Side-chain substitutions in a minibinder against Suppressor of Hairless

The target is the IPT/TIG domain of Suppressor of Hairless from Drosophila melanogaster: PIVNSLNLNGGGDVAMLELSGDNFTPHLQVWFGDVEAETMYRCTETLLCVVPEISQFRGEWLWVRQPTQVPISLVRNDGIIYATGLTFTYT

The starting design is a minibinder of 77 residues: GPPRLPPVEVDVTFRRRGDRYLIVAERPSGRRVEATLPASASYDEIIEAALRAFLRLRRRFPVEDNAPSTIRVIVIN

In silico complex, binder last:
């Protein structure tokens, strides 16, 4: 799978992140750093996930840089971790 | 603009040493970090440890921002 972009939608009761890319499958879970996010498969080009509350992160995962940034990864149910090269920034 | 960089491959190997895993996250360049984890660790704990090792590797030996990487988790019991 390839992730091309992230789109944050904060308009609901929870913040949602849309991942746009290619070769997505239903067996992928989105991880923010070391926190697994609730993930919903839409199609081969789109995943949707719930942005974890920052309080879910243990301090050792947080980058020391400001603003706080976490890497986005895809984890397949067969043990492959796909580091997307993208980060999510908490404000 | 500059050509796209190829993905950086990282192997994160968990080798059993008694009641613990020895974790090695390593790039093809030979850059590596090590950690440990109880061998009783769940799947989620193994994935979390692999991500932590990858992040420590990237922090210690920085690559270009947003460079894609493929991480393979290898468990040897």
């Amino acid at each position: 799978p390839i992730v091309n972009s992230l789109n944050l939608n904060g308009g609901g009761d929870v913040a949602m992140l849309e991942l746009s890319g290619d070769n997505f499958t239903p067996h992928l879970q989105v991880w923010f750093g070391d926190v697994e996010a609730e993930t919903m498969y839409r199609c081969t080009e789109t995943l949707l996930c719930v942005v974890p509350e920052i309080s879910q992160f243990r301090g050792e995962w947080l980058w020391v840089r400001q603003p706080t940034q976490v890497p986005i990864s895809l984890v397949r149910n067969d043990g492959i971790i796909y580091a997307t090269g993208l980060t999510f920034t908490y404000t | 603009g500059p050509p796209r960089l190829p993905p950086v491959e990282v192997d994160v190997t968990f080798r059993r040493r008694g009641d613990r895993y020895l974790i090695v996250a390593e790039r093809p360049s030979g850059r590596r970090v090590e950690a440990t984890l109880p061998a009783s660790a769940s799947y989620d704990e193994i994935i979390e440890a692999a991500l932590r090792a990858f992040l420590r590797l990237r922090r210690r030996f920085p690559v270009e921002d947003n460079a894609p990487s493929t991480i393979r988790v290898i468990v040897i019991n």

The site on the target includes a strand running from Gly79 through Ile80, Ile81 and Tyr82 to Ala83, along with the strand residues Trp31, Pro71, Val75 and Arg76. Target loops add Trp61 and the acidic Asp34, Glu36 and Glu60. Every structure and binding outcome here comes from computation, and none from experiment.

Each trial makes substitutions in the working design, the best binder so far, and is compared with it. At first this is the starting design, which cannot be placed reliably on the target.

Trial 1. With Ile47Phe, the predicted association with the target deteriorates. An aromatic ring replaces a branched aliphatic side chain in the binder's first helix. Neither version has a dependable pose, so contacts cannot explain the loss, and Ile47 stays.

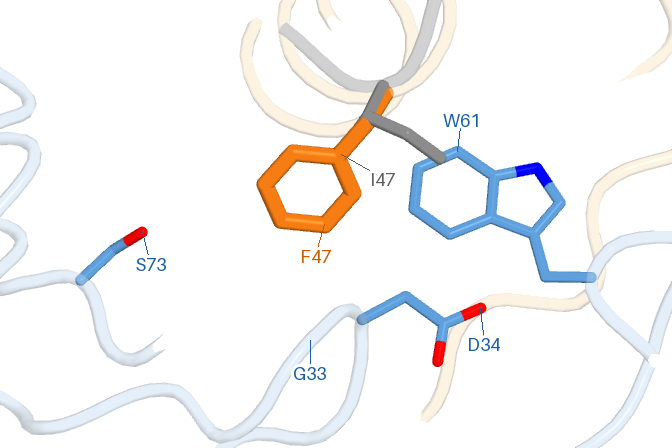
Ile47Phe near target Gly33, Asp34, Trp61 and Ser73, with the old binder laid onto the new pose, the old side chain gray, the new one orange and target residues blue. In every panel, a dashed line is a polar contact in that particular model; the text goes by what most predictions agree on, which may be fewer bonds.

Trial 2. After Leu51Lys, predicted affinity is reduced. This puts a charge at a hydrophobic position on the same helix, which could be costly if the position needs to be buried. The binder's placement remains uncertain, and Leu51 is retained.

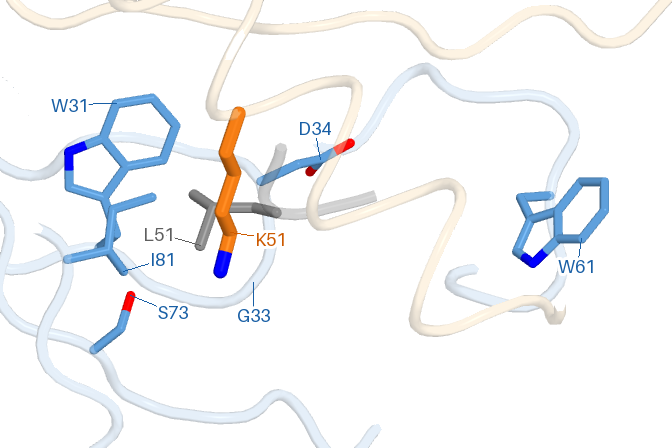
Leu51Lys with target Trp31, Asp34, Trp61 and Ile81.

Trial 3. The effect of Ile71Met/Val73Tyr on modelled binding is detrimental. The binder's fourth strand loses two β-branched residues, a class that generally favors strand structure. With no trustworthy pose and both changes made together, the cause stays open. The pair is dropped.

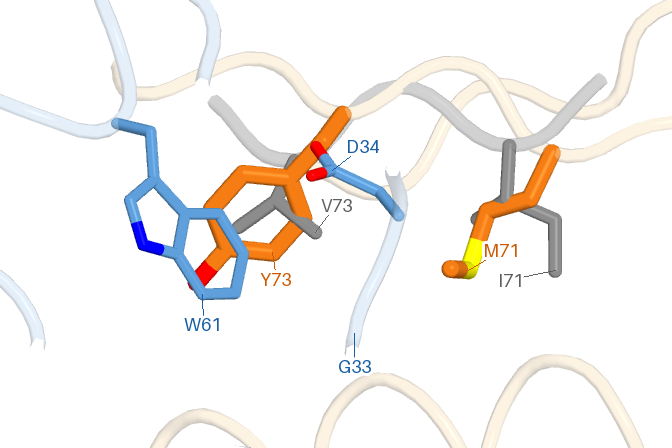
Ile71Met/Val73Tyr near target Gly33, Asp34 and Trp61, with the old binder overlaid on the new pose.

Trial 4. With Arg52His/Ile71Tyr, association is predicted to weaken. The binder's helix gives up a long, positive side chain while its strand gains a bulky ring. The complex is still too uncertain to interpret, and neither substitution is kept.

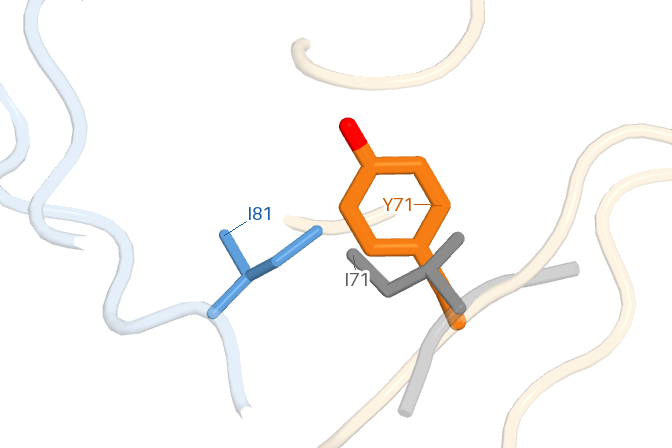
Ile71Tyr beside target Ile81, with the old binder superimposed on the new pose.

Trial 5. After Leu51Tyr, expected affinity is lower. A large aromatic residue thus fails to improve on leucine, as lysine did, again without a reliable pose to show why. The starting design remains the working design.

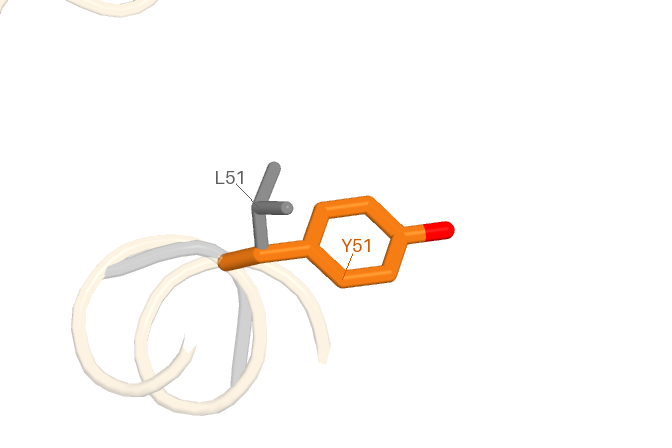
Leu51Tyr, with the old binder laid onto the new pose and no target residue close enough to draw.

Trial 6. The effect of Thr70Ile on predicted binding is strongly favorable. The binder now takes a well-defined position, with Ile70 of its fourth strand resting against target Ile80 and Tyr82. Isoleucine keeps threonine's β-branching but exchanges the hydroxyl for a longer hydrocarbon arm, which probably covers these nonpolar neighbors better. Ile70 enters the working design.

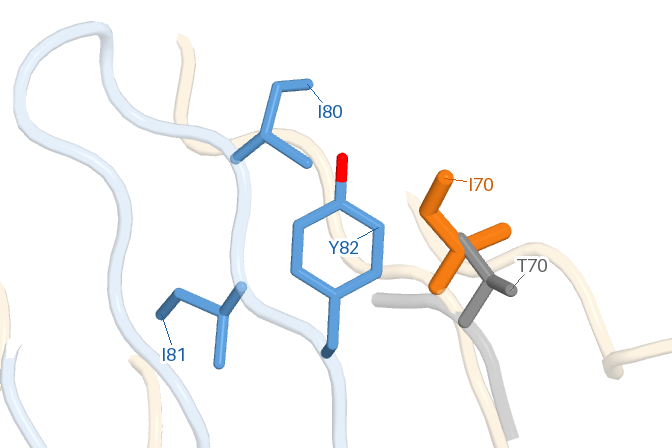
Thr70Ile with target Ile80, Ile81 and Tyr82.

Trial 7. With Glu48Arg/Leu55His, the modelled association improves. On the binder's helix, Glu48 lies against target Trp31, whereas Arg48 reaches target Asp34 and hydrogen-bonds to its backbone. Binder His55 touches target Trp61 and Pro71, just as leucine does. A positive charge plausibly suits the acidic loop better than a negative one, but the trial does not separate the two substitutions. Both are carried forward.

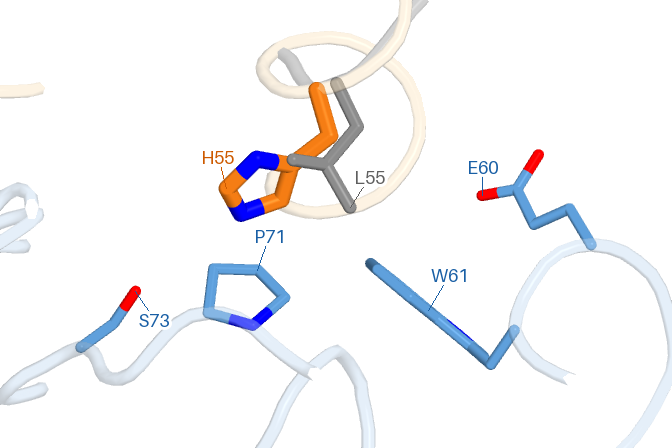
Leu55His with target Glu60, Trp61, Pro71 and Ser73.

Trial 8. After Ser69Leu/Val73His, predicted affinity is greatly reduced. In the working design, binder Ser69 and Val73 form backbone hydrogen bonds with target Ala83 and Gly79 respectively, pairing strand with strand, and the valine also nestles against target Gly79 and Ile81. The variant can no longer be placed with confidence. A larger, polar histidine may disturb the pairing, although Leu69 could also be responsible. Both are discarded.

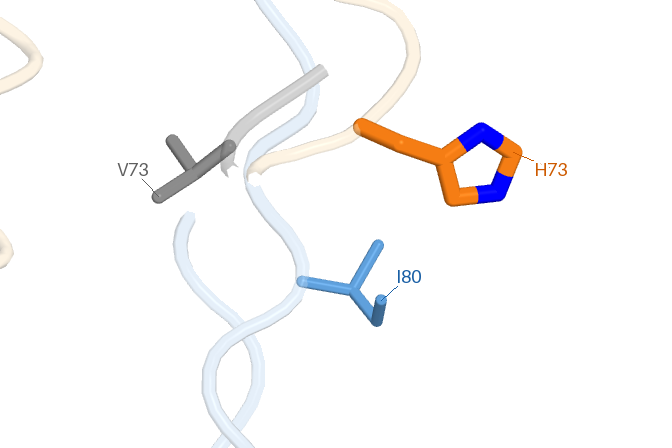
Val73His near target Ile80, with the old binder overlaid on the new pose.

Trial 9. The effect of Ser69Arg/Ile71Val on computed binding is about neutral. Binder position 69 keeps its backbone hydrogen bond to target Ala83, and position 71 keeps both its backbone bond and its packing with target Ile81. Elsewhere, binder Leu51 gains contact with target Asp34, while binder Ile47 loses target Ile81. Main-chain pairing seems to tolerate new side chains as long as they fit. The working design is unchanged.

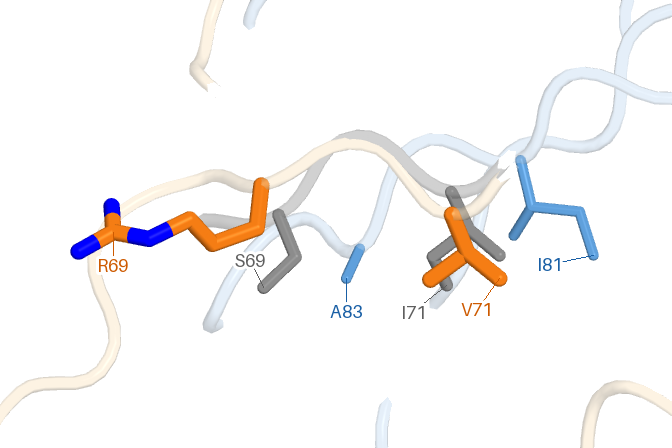
Ser69Arg/Ile71Val with target Ile81 and Ala83.

Trial 10. With Asp44His/Arg59Glu, the predicted association improves slightly. Binder Asp44 sits near the like charge of target Glu36, whereas His44 hydrogen-bonds to that glutamate and lies against it and target Trp31. Farther along the helix, binder position 59 gives up a salt bridge to target Glu60 and is left without a lasting partner. Binder Arg48 gains contact with target Trp31 but loses its bond to the backbone of target Asp34. Relief of repulsion may narrowly outweigh these losses, and both substitutions are kept.

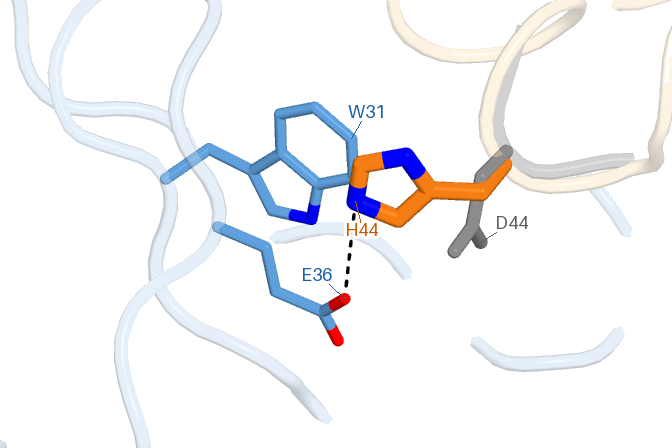
Asp44His with target Trp31 and Glu36.

Trial 11. After His55Gln/Ile70Arg, expected affinity is essentially unchanged. Binder position 55 exchanges target Trp61 and Pro71 for target Trp63. Binder Ile70, which now touches only Tyr82 on the target, gives way to an arginine that meets both Ile80 and Tyr82 there, though close to the positive target Arg76. Arginine's hydrocarbon stem may stand in for isoleucine. Binder Asn66 also gains a hydrogen bond to the backbone of target Gly85, but the variant is not adopted.

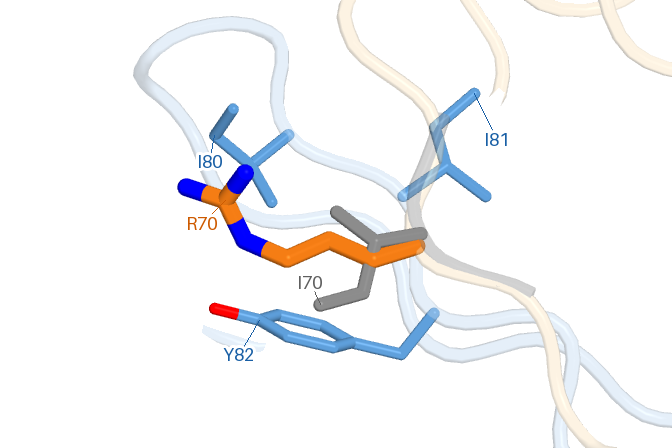
Ile70Arg with target Ile80, Ile81 and Tyr82.

Trial 12. The effect of Ile47Phe/Ile71Tyr on modelled binding is severely detrimental. Binder Phe47 keeps isoleucine's contacts with target Trp31, Val75 and Ile81 and adds target Gly79, while binder Tyr71 still pairs with target Ile81. Along the helix, new polar contacts appear, but binder His44, Arg48 and His55 lose packing against target Glu36, Asp34 and Trp61 respectively. Two rings crowding around target Ile81 may shift the helix, although the contacts alone do not explain so large a loss. Both isoleucines stay.

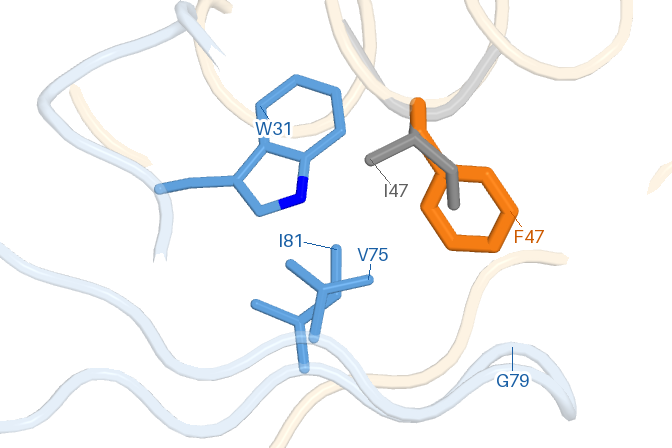
Ile47Phe with target Trp31, Val75, Gly79 and Ile81.

Trial 13. With Tyr43Trp, association is predicted to hold. Tyr43, on the binder's helix, only grazes target Arg76, Asn77 and Gly79, and tryptophan settles against that glycine. The larger ring brings no clear benefit, even with new contacts from binder Arg48 and Arg52 to target Arg58, which suggests a peripheral position. The working design keeps Tyr43.

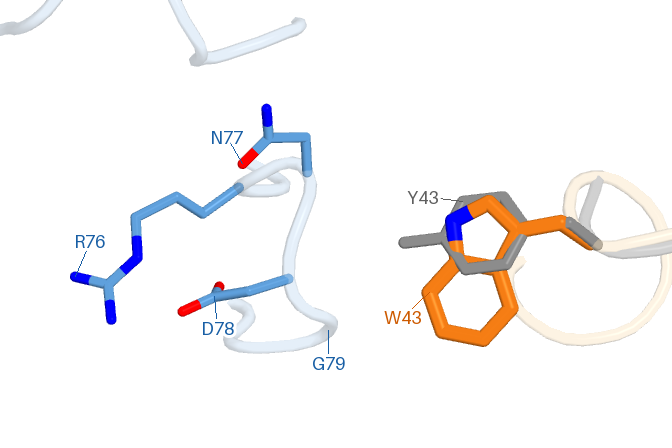
Tyr43Trp with target Arg76, Asn77, Asp78 and Gly79.

Trial 14. After Glu59Arg, computed affinity is much the same. Binder Glu59 has no persistent contact, and returning to arginine restores the salt bridge with target Glu60. An exposed ion pair often gains little because water already solvates both charges well, which may be the case here. The result also suggests that Glu59 contributed little in trial 10, though it remains in the working design.

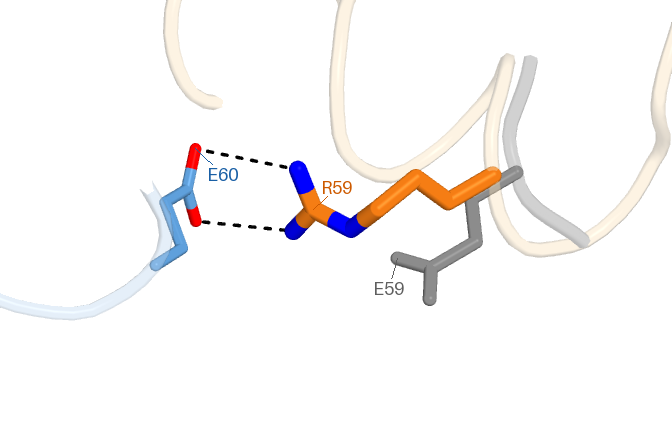
Glu59Arg with target Glu60.

Trial 15. The effect of His44Asp/Ile70Arg on predicted binding is roughly neutral. Binder position 44 loses its packing and hydrogen bond and again brings a negative charge near target Glu36. Binder Arg70 lies on target Ile80 and Tyr82, close to target Arg76. New interactions may compensate, since binder Arg48 bonds to the backbone of target Asp34 and binder Arg56 forms a salt bridge with target Glu60. The working design retains His44 and Ile70.

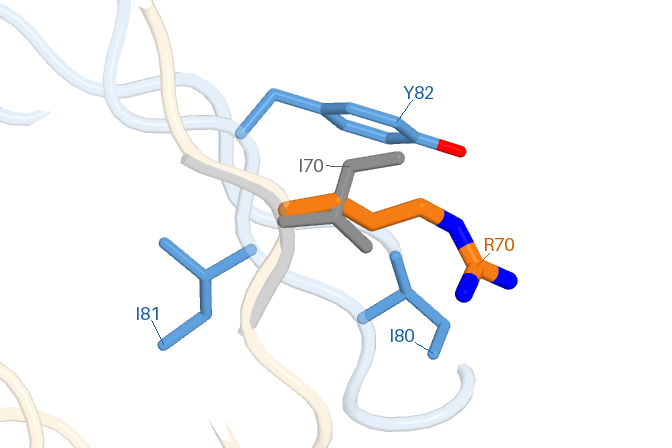
Ile70Arg beside target Ile80, Ile81 and Tyr82.

Trial 16. With Tyr43Asp/His44Leu, the modelled association holds steady. Binder Asp43 loses tyrosine's glancing contacts, and binder Leu44 keeps contact with target Trp31 while giving up target Glu36. Neither the ring at position 43 nor the histidine's hydrogen bond therefore appears essential. The pair is not carried forward.

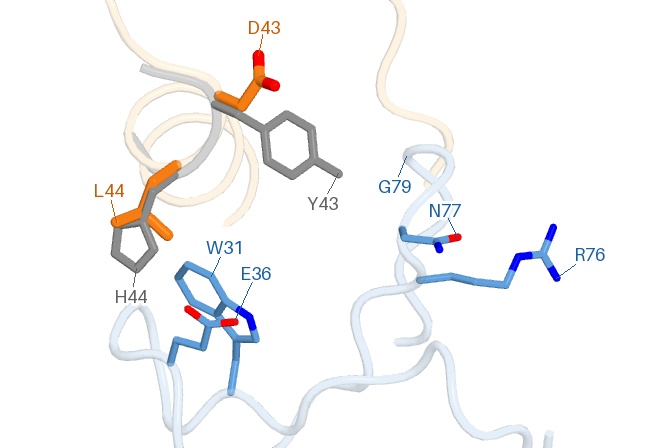
Tyr43Asp/His44Leu with target Trp31, Glu36, Arg76, Asn77 and Gly79.

Trial 17. After Ile47Trp/His55Trp, predicted affinity is reduced. Binder Trp47 still meets target Trp31 and Val75, but trades target Ile81 for Gly79. Binder Trp55 keeps target Trp61 and Pro71 and extends to target Ala83. Every variant with a ring at position 47 has fared worse, so excess bulk there is a reasonable suspect, although Trp55 may share the blame. Neither is kept.

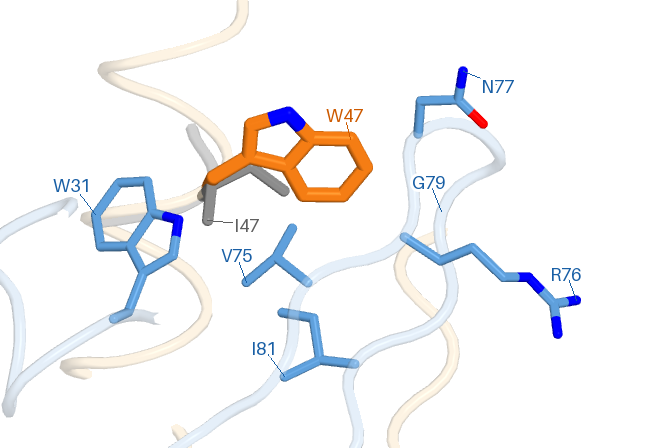
Ile47Trp with target Trp31, Val75, Gly79 and Ile81.

Trial 18. The effect of Leu51Lys/Ile71Phe on computed binding is strongly detrimental. In the working design, binder Leu51 covers target Trp31 and Ile81, and binder Ile71 meets that same isoleucine through packing and a backbone hydrogen bond. The variant has no dependable pose. A charge and a bulky ring probably disrupt this hydrophobic cluster, in line with trials 2 and 12, though their shares cannot be separated. The pair is rejected.

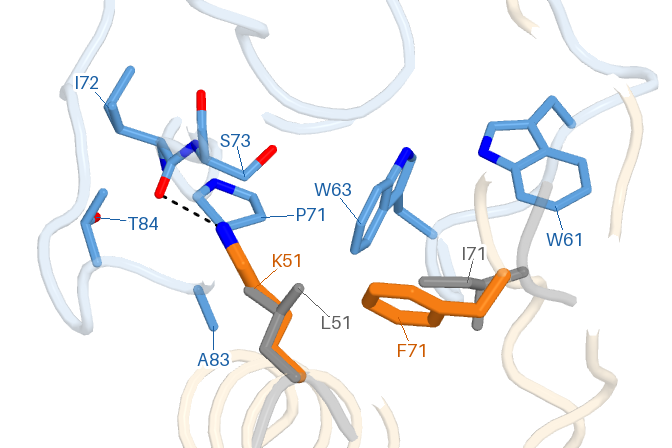
Leu51Lys/Ile71Phe near target Trp61, Trp63, Pro71 and Ala83, with the old binder superimposed on the new pose.

The best design overall is the working design from trial 10: GPPRLPPVEVDVTFRRRGDRYLIVAERPSGRRVEATLPASASYHEIIRAALRAFHRLRERFPVEDNAPSIIRVIVIN

It differs from the start by Asp44His/Glu48Arg/Leu55His/Arg59Glu/Thr70Ile, has a confidently modelled interface, and is predicted to bind far better.

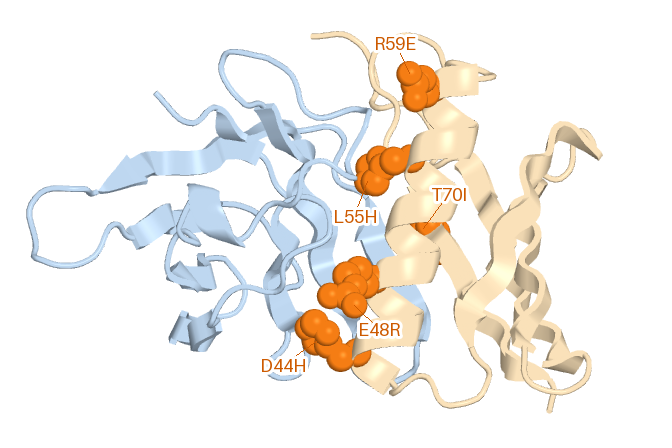
The whole final complex, with the target pale blue, the binder pale orange and the side chains that differ from the start as orange spheres.

The predictions favor a binder that pairs a strand with the target, joining the backbones of binder residues 69, 71 and 73 to target Ala83, Ile81 and Gly79. Binder position 70 appears to need enough hydrocarbon to reach target Tyr82 and Ile80. Isoleucine in place of threonine gives the one large gain, and arginine is tolerated in later paired substitutions. Compact, β-branched side chains are favored next to it, with isoleucine or valine at binder position 71 and valine at 73.

On the binder's helix, the predictions favor aliphatic residues of moderate size, Ile47 and Leu51, over the patch formed by target Trp31, Val75 and Ile81. Around them, neutral or positive residues suit the acidic loop, with binder His44 at target Glu36 and binder Arg48 and Arg52 at target Asp34, although no trial isolates their contributions. Binder positions 43, 44, 55 and 59 each accept alternatives with little predicted change.

The substitutions to avoid, by these predictions, are aromatic rings at binder position 47 and lysine or tyrosine at 51. Methionine or rings at 71 and rings at 73 also look unfavorable, though they appear only in pairs. At the center of this interface, a close fit seems to matter more than a larger side chain.